The target was a carrier domain-containing protein from Myxococcaceae, possibly one domain of it: MNTDEVRTRLIEVLREFLPRVAPDEPVEMARPCNEMGLDSMNAINLMLALEGAFEISFPDALLTAETFHSPASLETIVHQLRGAAQ

The starting binder was an antibody Fv: VH: EVQLVESGGGLVKPGGSLRLSCAASGFTFSDYYMHWVRQTPEKRLEWVATINRLGSFSYFPDSVKGRFTISRDNAKNSLYLQMNSLRAEDTAVYYCAREGKDPDGFYFFDMDVWGQGTTVTVSS VL: DIVMTQTPLSLSVTPGQPASISCKSSQRVRQIFGKSFLNWYLQKPGQSPQLLIYYASNRESGVPDRFSGSGSGTDFTLKISRVEAEDVGVYYCMQARPYRYTFGGGTKVEIK

Computed backbone of the complex, before any changes:
């Protein structure tokens, strides 16, 4: 899976957790997820959805506000965890 | 009363296609992840698909990935399973099921409500 | 995939006696905040499966307290403290690593 495919899949998963983003509105990769409506409970649900979508496992050390700050920060972590799983 | 009703099962030859439907009532359908689970003639239960609330992403085991598609129409409270390239081993009773969640929206990763099932038989 | 192995395959119980069903996984079941993603279902004769236990030990609404679940890691148990006639059916465990669910092979419970 190339970089563009990772981003596309990430956004497809993310949209249900970003209620302030309209269905046809682009997801801004650098915008804070909390400004797009992500709350702390749904951050855990999002993490688990990403584990399923990318067949990865988030270590406890990465369950931080920094990890869930923006779509870009999540994309970075997904790339790291996919690389480690290979 | 929360209710799920499957339809669309039948007899189909190997290599054929079939579309299953699931009608939901008694709950806010668009708030829930939905699943398809099948039960083989040997009574084994096998998960076959999951779709998120928006229908923006879906999950499949390797055994059906690329052959099955799950979709939903939240305006019609309906869930669908499109099955292509069917094989004899796809013969089963197909259930739709709802993902449970607590009042705070945390997902239970379970299947708290099941339909009655619809039978798919793939036979030459 | 995570393989779920149930024992025994069948169980014949005198009414009022306890029953115990084992479910073992080939890998650790996913756990978040102390909650193991392991569920138990009952399929009564002629019916679809119904949820009994989620998060290894939490009873679904309406499930009698004679049902209890326990375990962690790879080893899980469903206990029925006093089996009643309405408890007859096939019991399935399911691990719920999101979203790659696998079921155990089932344990048939009959009244003797």
């Amino acid at each position: 899976m190339n970089t563009d495919e990772v981003r596309t899949r990430l956004i497809e998963v993310l949209r249900e957790f970003l209620p302030r983003v309209a269905p046809d509105e682009p997801v801004e990769m650098a915008r804070p997820c909390n400004e797009m409506g992500l709350d702390s409970m749904n951050a855990i649900n999002l993490m688990l959805a990403l584990e399923g979508a990318f067949e990865i496992s988030f270590p406890d050390a990465l369950l931080t506000a920094e990890t869930f700050h923006s779509p870009a920060s999540l994309e970075t972590i997904v790339h790291q965890l996919r690389g480690a799983a290979q | 009363e929360v209710q799920l009703v499957e339809s669309g099962g039948g007899l189909v030859k190997p290599g054929g296609s079939l579309r299953l439907s699931c009608a939901a009532s008694g709950f806010t359908f668009s708030d829930y992840y939905m699943h398809w689970v099948r039960q083989t003639p040997e009574k084994r239960l096998e998960w076959v698909a999951t779709i998120n609330r928006l229908g923006s992403f879906s999950y499949f085991p390797d055994s059906v990935k690329g052959r099955f598609t799950i979709s939903r129409d939240n305006a019609k409270n309906s869930l669908y399973l499109q099955m292509n390239s069917l094989r004899a081993e796809d013969t089963a009773v197909y259930y739709c099921a709802r993902e449970g969640k607590d009042p705070d929206g945390f997902y239970f990763f379970d299947m708290d409500v099941w339909g009655q099932g619809t039978t798919v038989t793939v036979s030459s | 995939d995570i393989v779920m192995t149930q024992t025994p395959l069948s169980l014949s119980v005198t009414p009022g006696q306890p029953a115990s069903i084992s479910c073992k996984s080939s890998q650790r079941v996913r756990q978040i905040f102390g909650k193991s993603f392991l569920n138990w279902y009952l399929q009564k004769p002629g019916q679809s499966p119904q949820l009994l236990i989620y998060y290894a030990s939490n009873r679904e609404s309406g499930v009698p307290d004679r049902f209890s679940g326990s375990g962690s890691g790879t080893d899980f148990t469903l206990k029925i403290s006093r089996v009643e006639a309405e408890d007859v059916g096939v019991y399935y465990c399911m691990q719920a690593r999101p979203y790659r669910y696998t079921f155990g092979g089932g344990t048939k419970v009959e009244i003797k």

The site was mostly helical. The heavy chain covered target Arg9 to Phe17, and both chains met the stretch from target Met41 to Glu55, where hydrophobic and acidic residues lay close together. Numbering is sequential along each chain. All structures and changes in binding described here were predicted by computation, not observed in experiments.

The first variant combined heavy-chain p.Arg53His with light-chain p.Arg30Thr/p.Arg100His. These arginines had formed salt bridges with target Glu16, Glu51 and Glu55, respectively. It ranked far worse than the starting design and could not be placed reliably on the target. Lost charge pairing was a plausible cause, although the swaps could not be weighed separately.

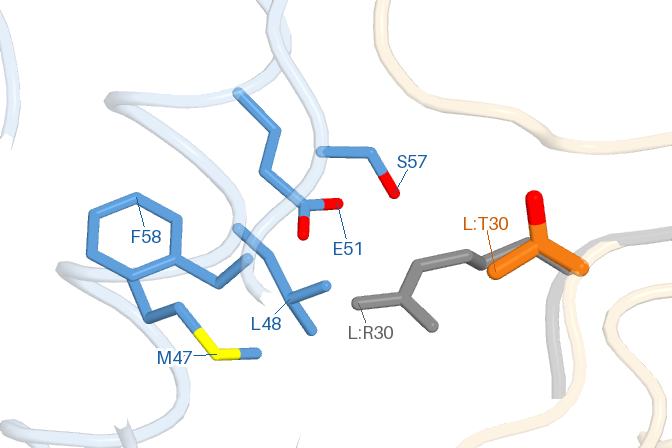
Light-chain p.Arg30Thr, overlaid on the earlier pose near target Glu51 and Phe58, with the old side chain gray, the new one orange and target residues blue. Here and below, any dashes link polar atoms that lie close in one sampled model; the discussion ignores those that don't recur across predictions.

Heavy-chain p.Arg53Asn was then tried alone. Besides its salt bridge, the arginine had hydrogen-bonded to the backbone of target Glu16. The variant came out far behind in the prediction, and its pose was uncertain. Asparagine, short and neutral, probably lacked the reach and charge to engage that glutamate.

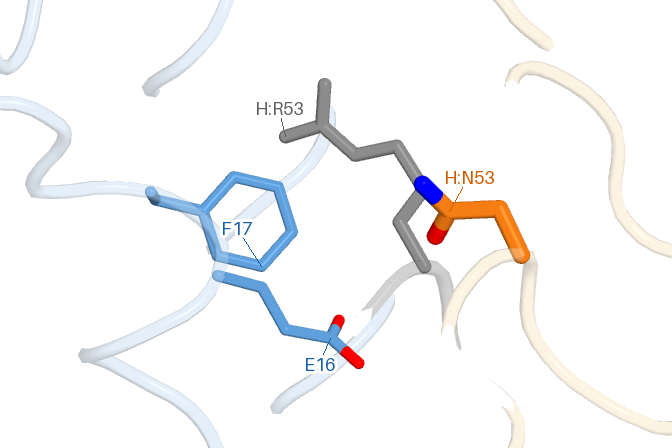
Heavy-chain p.Arg53Asn beside target Glu16 and Phe17.

Heavy-chain p.Gly105Phe was paired with light-chain p.Arg30Ser. The glycine backbone had hydrogen-bonded to target Asn45, and the arginine had paired with target Glu51. This variant also ranked far worse than the start. No dependable pose emerged, leaving open whether the added ring, the missing charge or both were responsible.

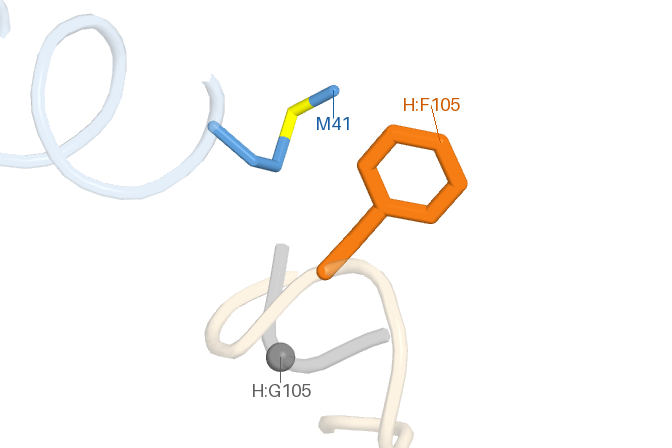
Heavy-chain p.Gly105Phe near target Met41.

Light-chain p.Arg97Gly removed a CDR-L3 side chain that had only grazed target Ser57. The ranking was essentially unchanged, and the starting design remained the running best. Glycine made no lasting contact, and neighbouring light-chain Pro98 lost its backbone hydrogen bond with target Gly52. Neither interaction appeared to matter much in this setting.

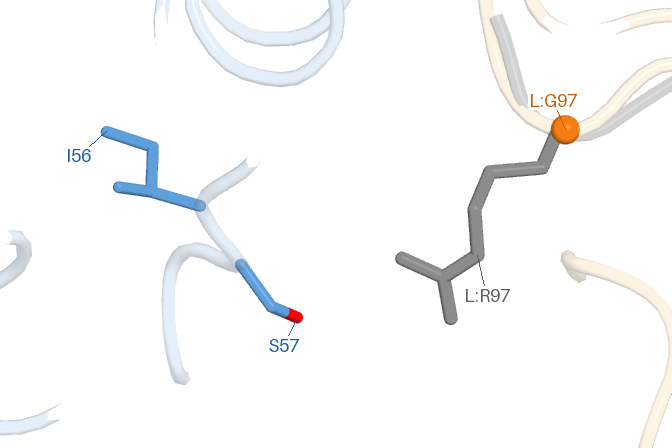
Light-chain p.Arg97Gly near target Ile56 and Ser57.

The next variant joined heavy-chain p.Asp104Asn/p.Phe109Met to light-chain p.Tyr99Phe. The aspartate had brushed target Met41, the phenylalanine had rested on target Leu48, and the tyrosine had lain against target Ala49. It came out ahead in the prediction and became the running best.

Light-chain Phe99 now covered target Ala49 and Gly52, whereas heavy-chain Asn104 stayed marginal and Met109 had no persistent contact. Elsewhere, heavy-chain Phe108 settled against target Asn45 and Leu48, and light-chain Arg97 formed a salt bridge with target Glu51. Heavy-chain Tyr107 lost its hydrogen bond to target Glu16, and light-chain Ile32 and Pro98 loosened from target Leu48. A ring without a hydroxyl may have suited the small, nonpolar patch at target Ala49, but no single swap could be credited.

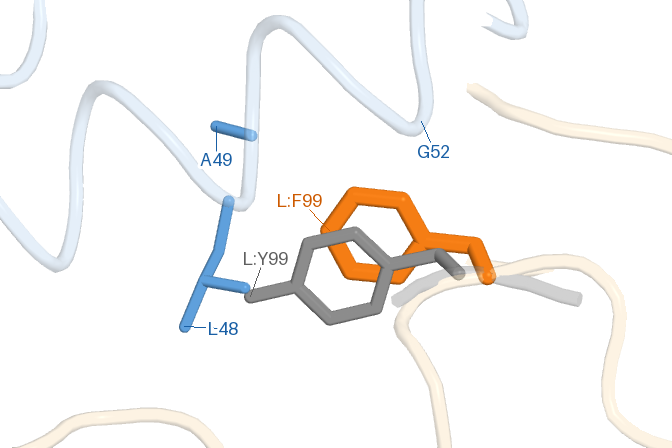
Light-chain p.Tyr99Phe with target Leu48, Ala49 and Gly52.

Light-chain p.Ile32Leu altered a CDR-L1 residue that by then only skimmed target Ile44, Met47 and Leu48. The variant ranked better, and the swap was carried forward. Leucine nestled against target Met47 and Leu48. Because the two side chains are isomers, the gain probably came from shape, with a branch farther from the backbone fitting this hydrophobic surface more closely.

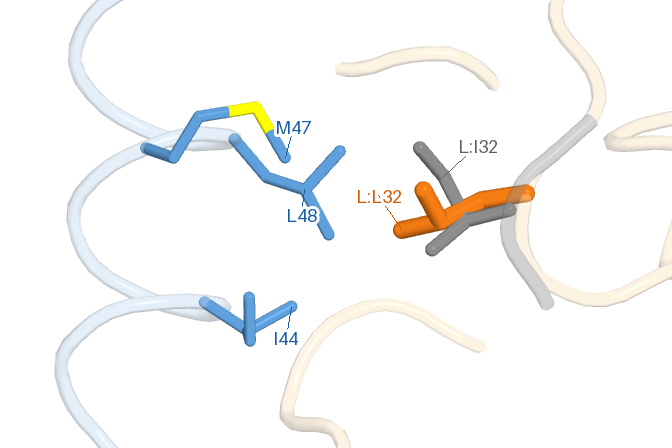
Light-chain p.Ile32Leu with target Ile44, Met47 and Leu48.

Heavy-chain p.Arg53Lys was combined with the light-chain reversion p.Phe99Tyr. The arginine had held both the side chain and backbone of target Glu16, and the phenylalanine had covered target Ala49 and Gly52. The prediction put this variant far behind the running best. Both new residues met those partners only faintly, while heavy-chain Phe57 and Phe108 lost their packing against target Glu12 and Leu48, respectively. Positive charge alone may not have replaced arginine's forked group of hydrogen-bond donors, though the restored hydroxyl could also have contributed.

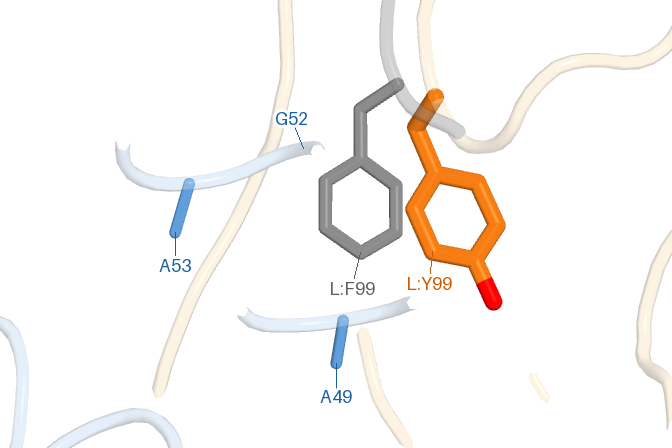
Light-chain p.Phe99Tyr with target Ala49, Gly52 and Ala53.

Heavy-chain p.Tyr33Ala/p.Arg53Lys changed two partners of target Glu16: the salt-bridging arginine and a CDR-H1 tyrosine that had supplied packing and a hydrogen bond. The variant ranked far worse. Alanine made no stable contact, lysine lay against the glutamate without a salt bridge, and heavy-chain Phe108 came away from target Asn45. Dismantling the polar network around the glutamate was the likely cause.

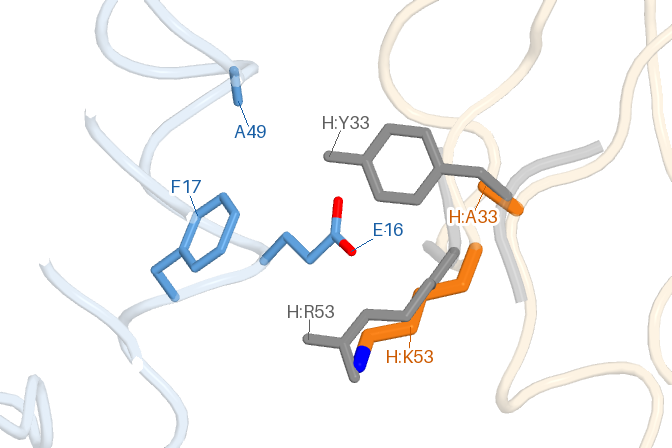
Heavy-chain p.Tyr33Ala/p.Arg53Lys with target Glu16, Phe17 and Ala49.

Heavy-chain p.Ser58Trp replaced a CDR-H2 serine whose backbone had hydrogen-bonded to target Arg9. It came out behind in the prediction. The bond disappeared, and tryptophan made only glancing contact with that arginine. The bulky ring may have disturbed the local backbone without adding useful packing.

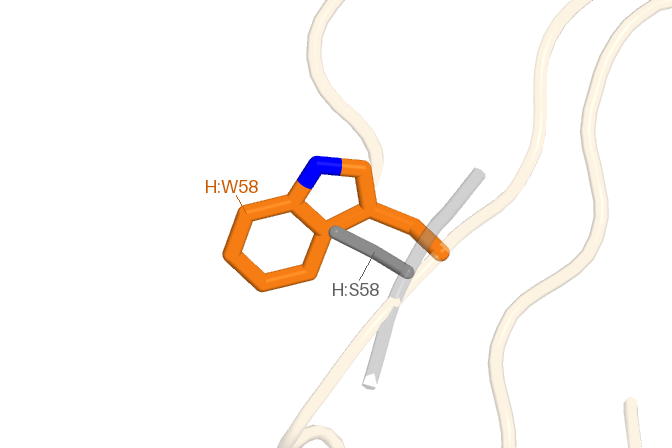
Heavy-chain p.Ser58Trp, with no target residue near enough to be drawn.

Heavy-chain p.Tyr33Asn/p.Phe57Leu came with light-chain p.Arg97Gln. The tyrosine had bonded to target Glu16, and the phenylalanine had spanned target Arg9, Glu12, Val13 and Ala53. The arginine had paired with target Glu51 and hydrogen-bonded to target Ser57 and the Ile56 backbone. The variant ranked far worse than the running best.

The pose shifted, asparagine and glutamine found no steady partners, and leucine scarcely reached the helix. Heavy-chain Leu54, Ser56 and Phe108 also lost contacts. The smaller side chains probably failed to hold the original pose, but their individual effects were unresolved.

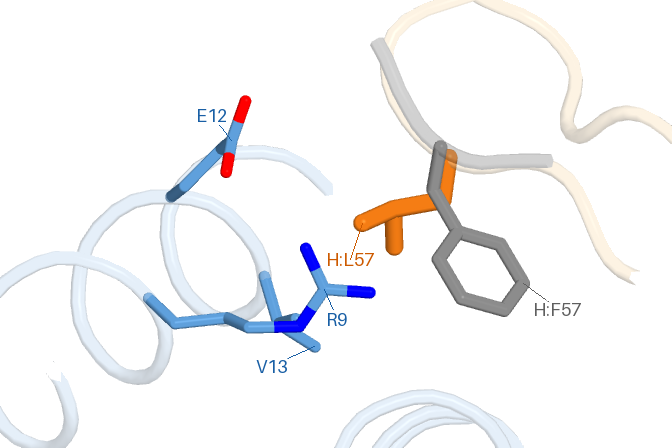
Heavy-chain p.Phe57Leu near target Arg9, Glu12 and Val13, with the earlier binder overlaid on the new pose.

In heavy-chain p.Asn52Arg/p.Asn104Ser, the first asparagine had hydrogen-bonded to target Glu16 and the second had brushed target Met41. This pair fell far behind in the prediction. Serine remained peripheral, but the arginine formed a salt bridge with target Glu16, packed against it and Val13, and bonded to the backbone of target Glu12 and Val13. Meanwhile, heavy-chain Leu54 lost its packing with target Arg15. Light-chain Leu32 and Arg97 lost their hold on target Leu48 and Glu51, although light-chain Pro98 regained the former. Accommodating another long side chain may have cost more across the interface than it added locally.

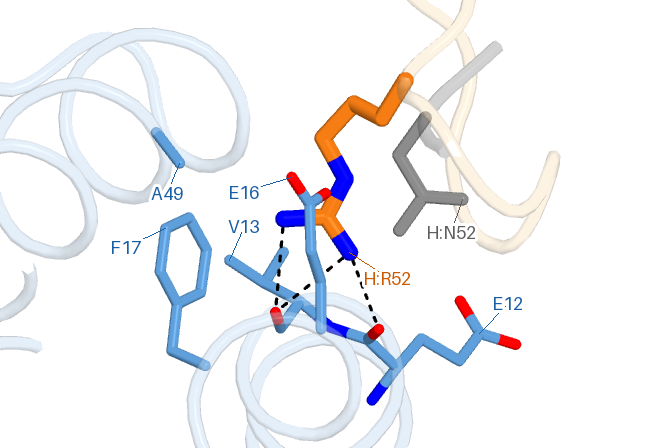
Heavy-chain p.Asn52Arg with target Glu12, Val13 and Glu16.

Heavy-chain p.Glu99Asn/p.Phe108Ser changed two CDR-H3 residues. The glutamate had made no sustained target contact, while the phenylalanine had leaned on target Asn45, Leu48 and Ala49. The variant ranked better and became the running best.

Neither new residue engaged the target steadily. However, heavy-chain Tyr107 recovered its hydrogen bond to target Glu16, heavy-chain Met109 reached target Leu48, and light-chain Arg30 bonded to the backbone of target Phe58. Heavy-chain Phe57 lost packing with target Glu12, and light-chain Leu32 and Arg97 gave up target Leu48 and Glu51. This exchange did not clearly explain the gain. The loop may have settled more comfortably, or removing a negative charge may have helped against an acidic site.

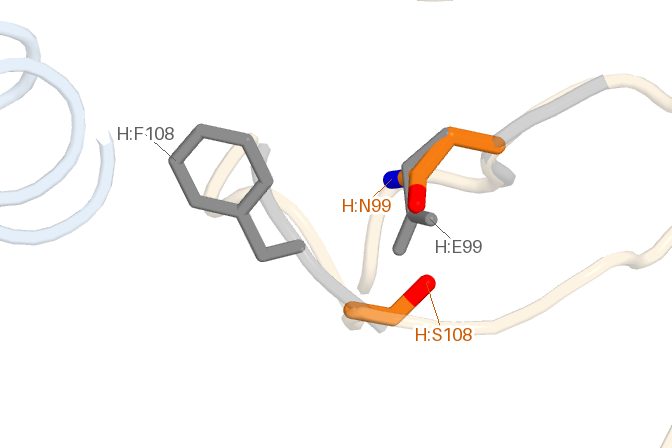
Heavy-chain p.Glu99Asn/p.Phe108Ser, with the earlier binder overlaid on the new pose and no target residue within drawing range.

Heavy-chain p.Gly105His was tried with light-chain p.Arg100His. The glycine backbone had bonded to target Asn45, and the arginine had lain against target Glu55 in a salt bridge. The variant came out about level and was not retained. Heavy-chain His105 kept the backbone bond and added packing with target Met41. Light-chain His100 lost the salt bridge but rested against target Gly52 and Glu55, hydrogen-bonding to the backbone of the former. The new contacts may have offset the lost charge pair.

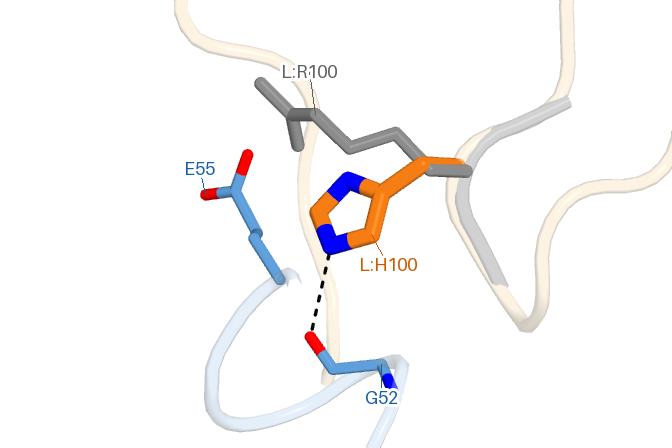
Light-chain p.Arg100His beside target Gly52 and Glu55.

Light-chain p.Phe37Tyr added a hydroxyl to a ring that had sat against target Leu48. It ranked about the same, so the running best stood. Tyrosine touched that leucine only lightly, which suggested some tolerance where other binder residues shared the same partner.

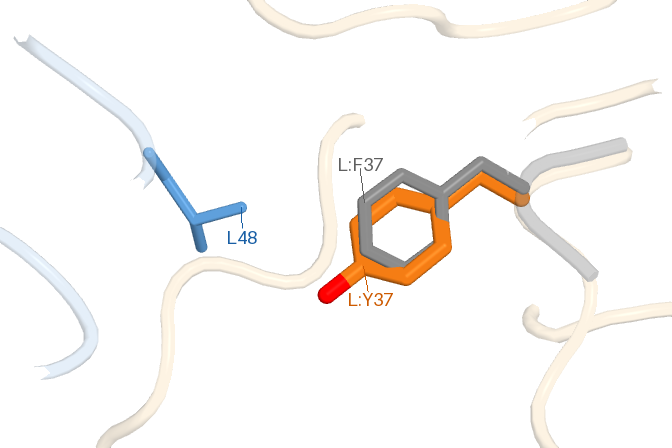
Light-chain p.Phe37Tyr beside target Leu48.

Heavy-chain p.Arg53Lys/p.Asp110Val replaced the arginine that had gripped target Glu16 and a CDR-H3 aspartate with no regular target contact. The variant came out behind in the prediction. Lysine only grazed the glutamate, and valine found no lasting partner. The weakened hold on target Glu16 was the likely reason, consistent with the other swaps at this position, although lysine was never tested alone.

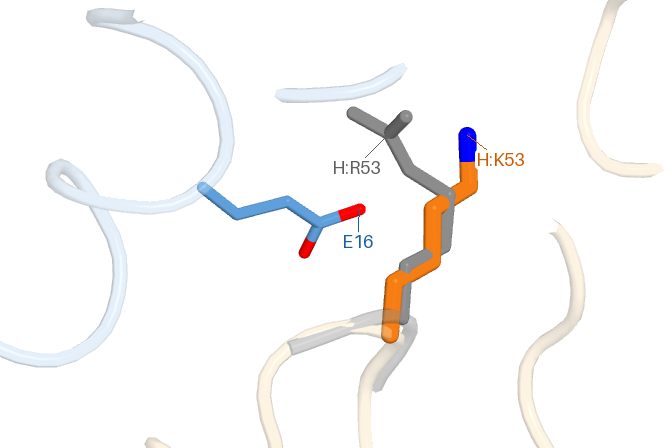
Heavy-chain p.Arg53Lys beside target Glu16.

The best design overall carried heavy-chain p.Glu99Asn/p.Asp104Asn/p.Phe108Ser/p.Phe109Met and light-chain p.Ile32Leu/p.Tyr99Phe. It ranked far better than the start, and its interface was predicted with confidence.

Its sequence was: VH: EVQLVESGGGLVKPGGSLRLSCAASGFTFSDYYMHWVRQTPEKRLEWVATINRLGSFSYFPDSVKGRFTISRDNAKNSLYLQMNSLRAEDTAVYYCARNGKDPNGFYSMDMDVWGQGTTVTVSS VL: DIVMTQTPLSLSVTPGQPASISCKSSQRVRQLFGKSFLNWYLQKPGQSPQLLIYYASNRESGVPDRFSGSGSGTDFTLKISRVEAEDVGVYYCMQARPFRYTFGGGTKVEIK

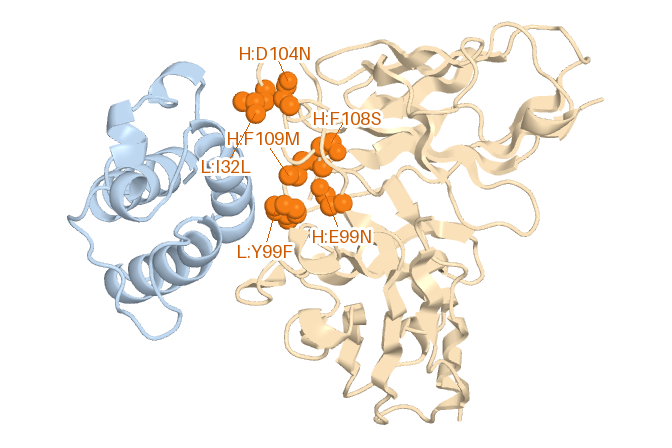
The whole final complex, with the target pale blue, the binder pale orange and side chains differing from the start as orange spheres.

The predictions most clearly favored arginine at heavy-chain position 53, engaging both the charge and backbone of target Glu16, with hydrogen bonds from heavy-chain Tyr33 and Tyr107 alongside. The best design also kept aromatic heavy-chain Phe57 and Tyr59 against the helices, CDR-H3 backbone bonds to target Asn45, and light-chain Arg30 and Arg100 opposite target Glu51 and Glu55. Histidine was tolerated at light-chain position 100 in one pairing.

Over target Met41, Ile44, Met47 and Leu48, the favored surface was hydrophobic: heavy-chain Phe106 and Met109 with light-chain Leu32, Phe33 and Phe37. Only the leucine was shown to help on its own. Light-chain Phe99 and a less acidic, less aromatic CDR-H3 were favored as parts of combinations. The predictions argued against replacing heavy-chain Arg53 or placing tryptophan at heavy-chain position 58. From combined swaps only, they also disfavored shrinking heavy-chain Tyr33, heavy-chain Phe57 or light-chain Arg30, and introducing arginine at heavy-chain position 52.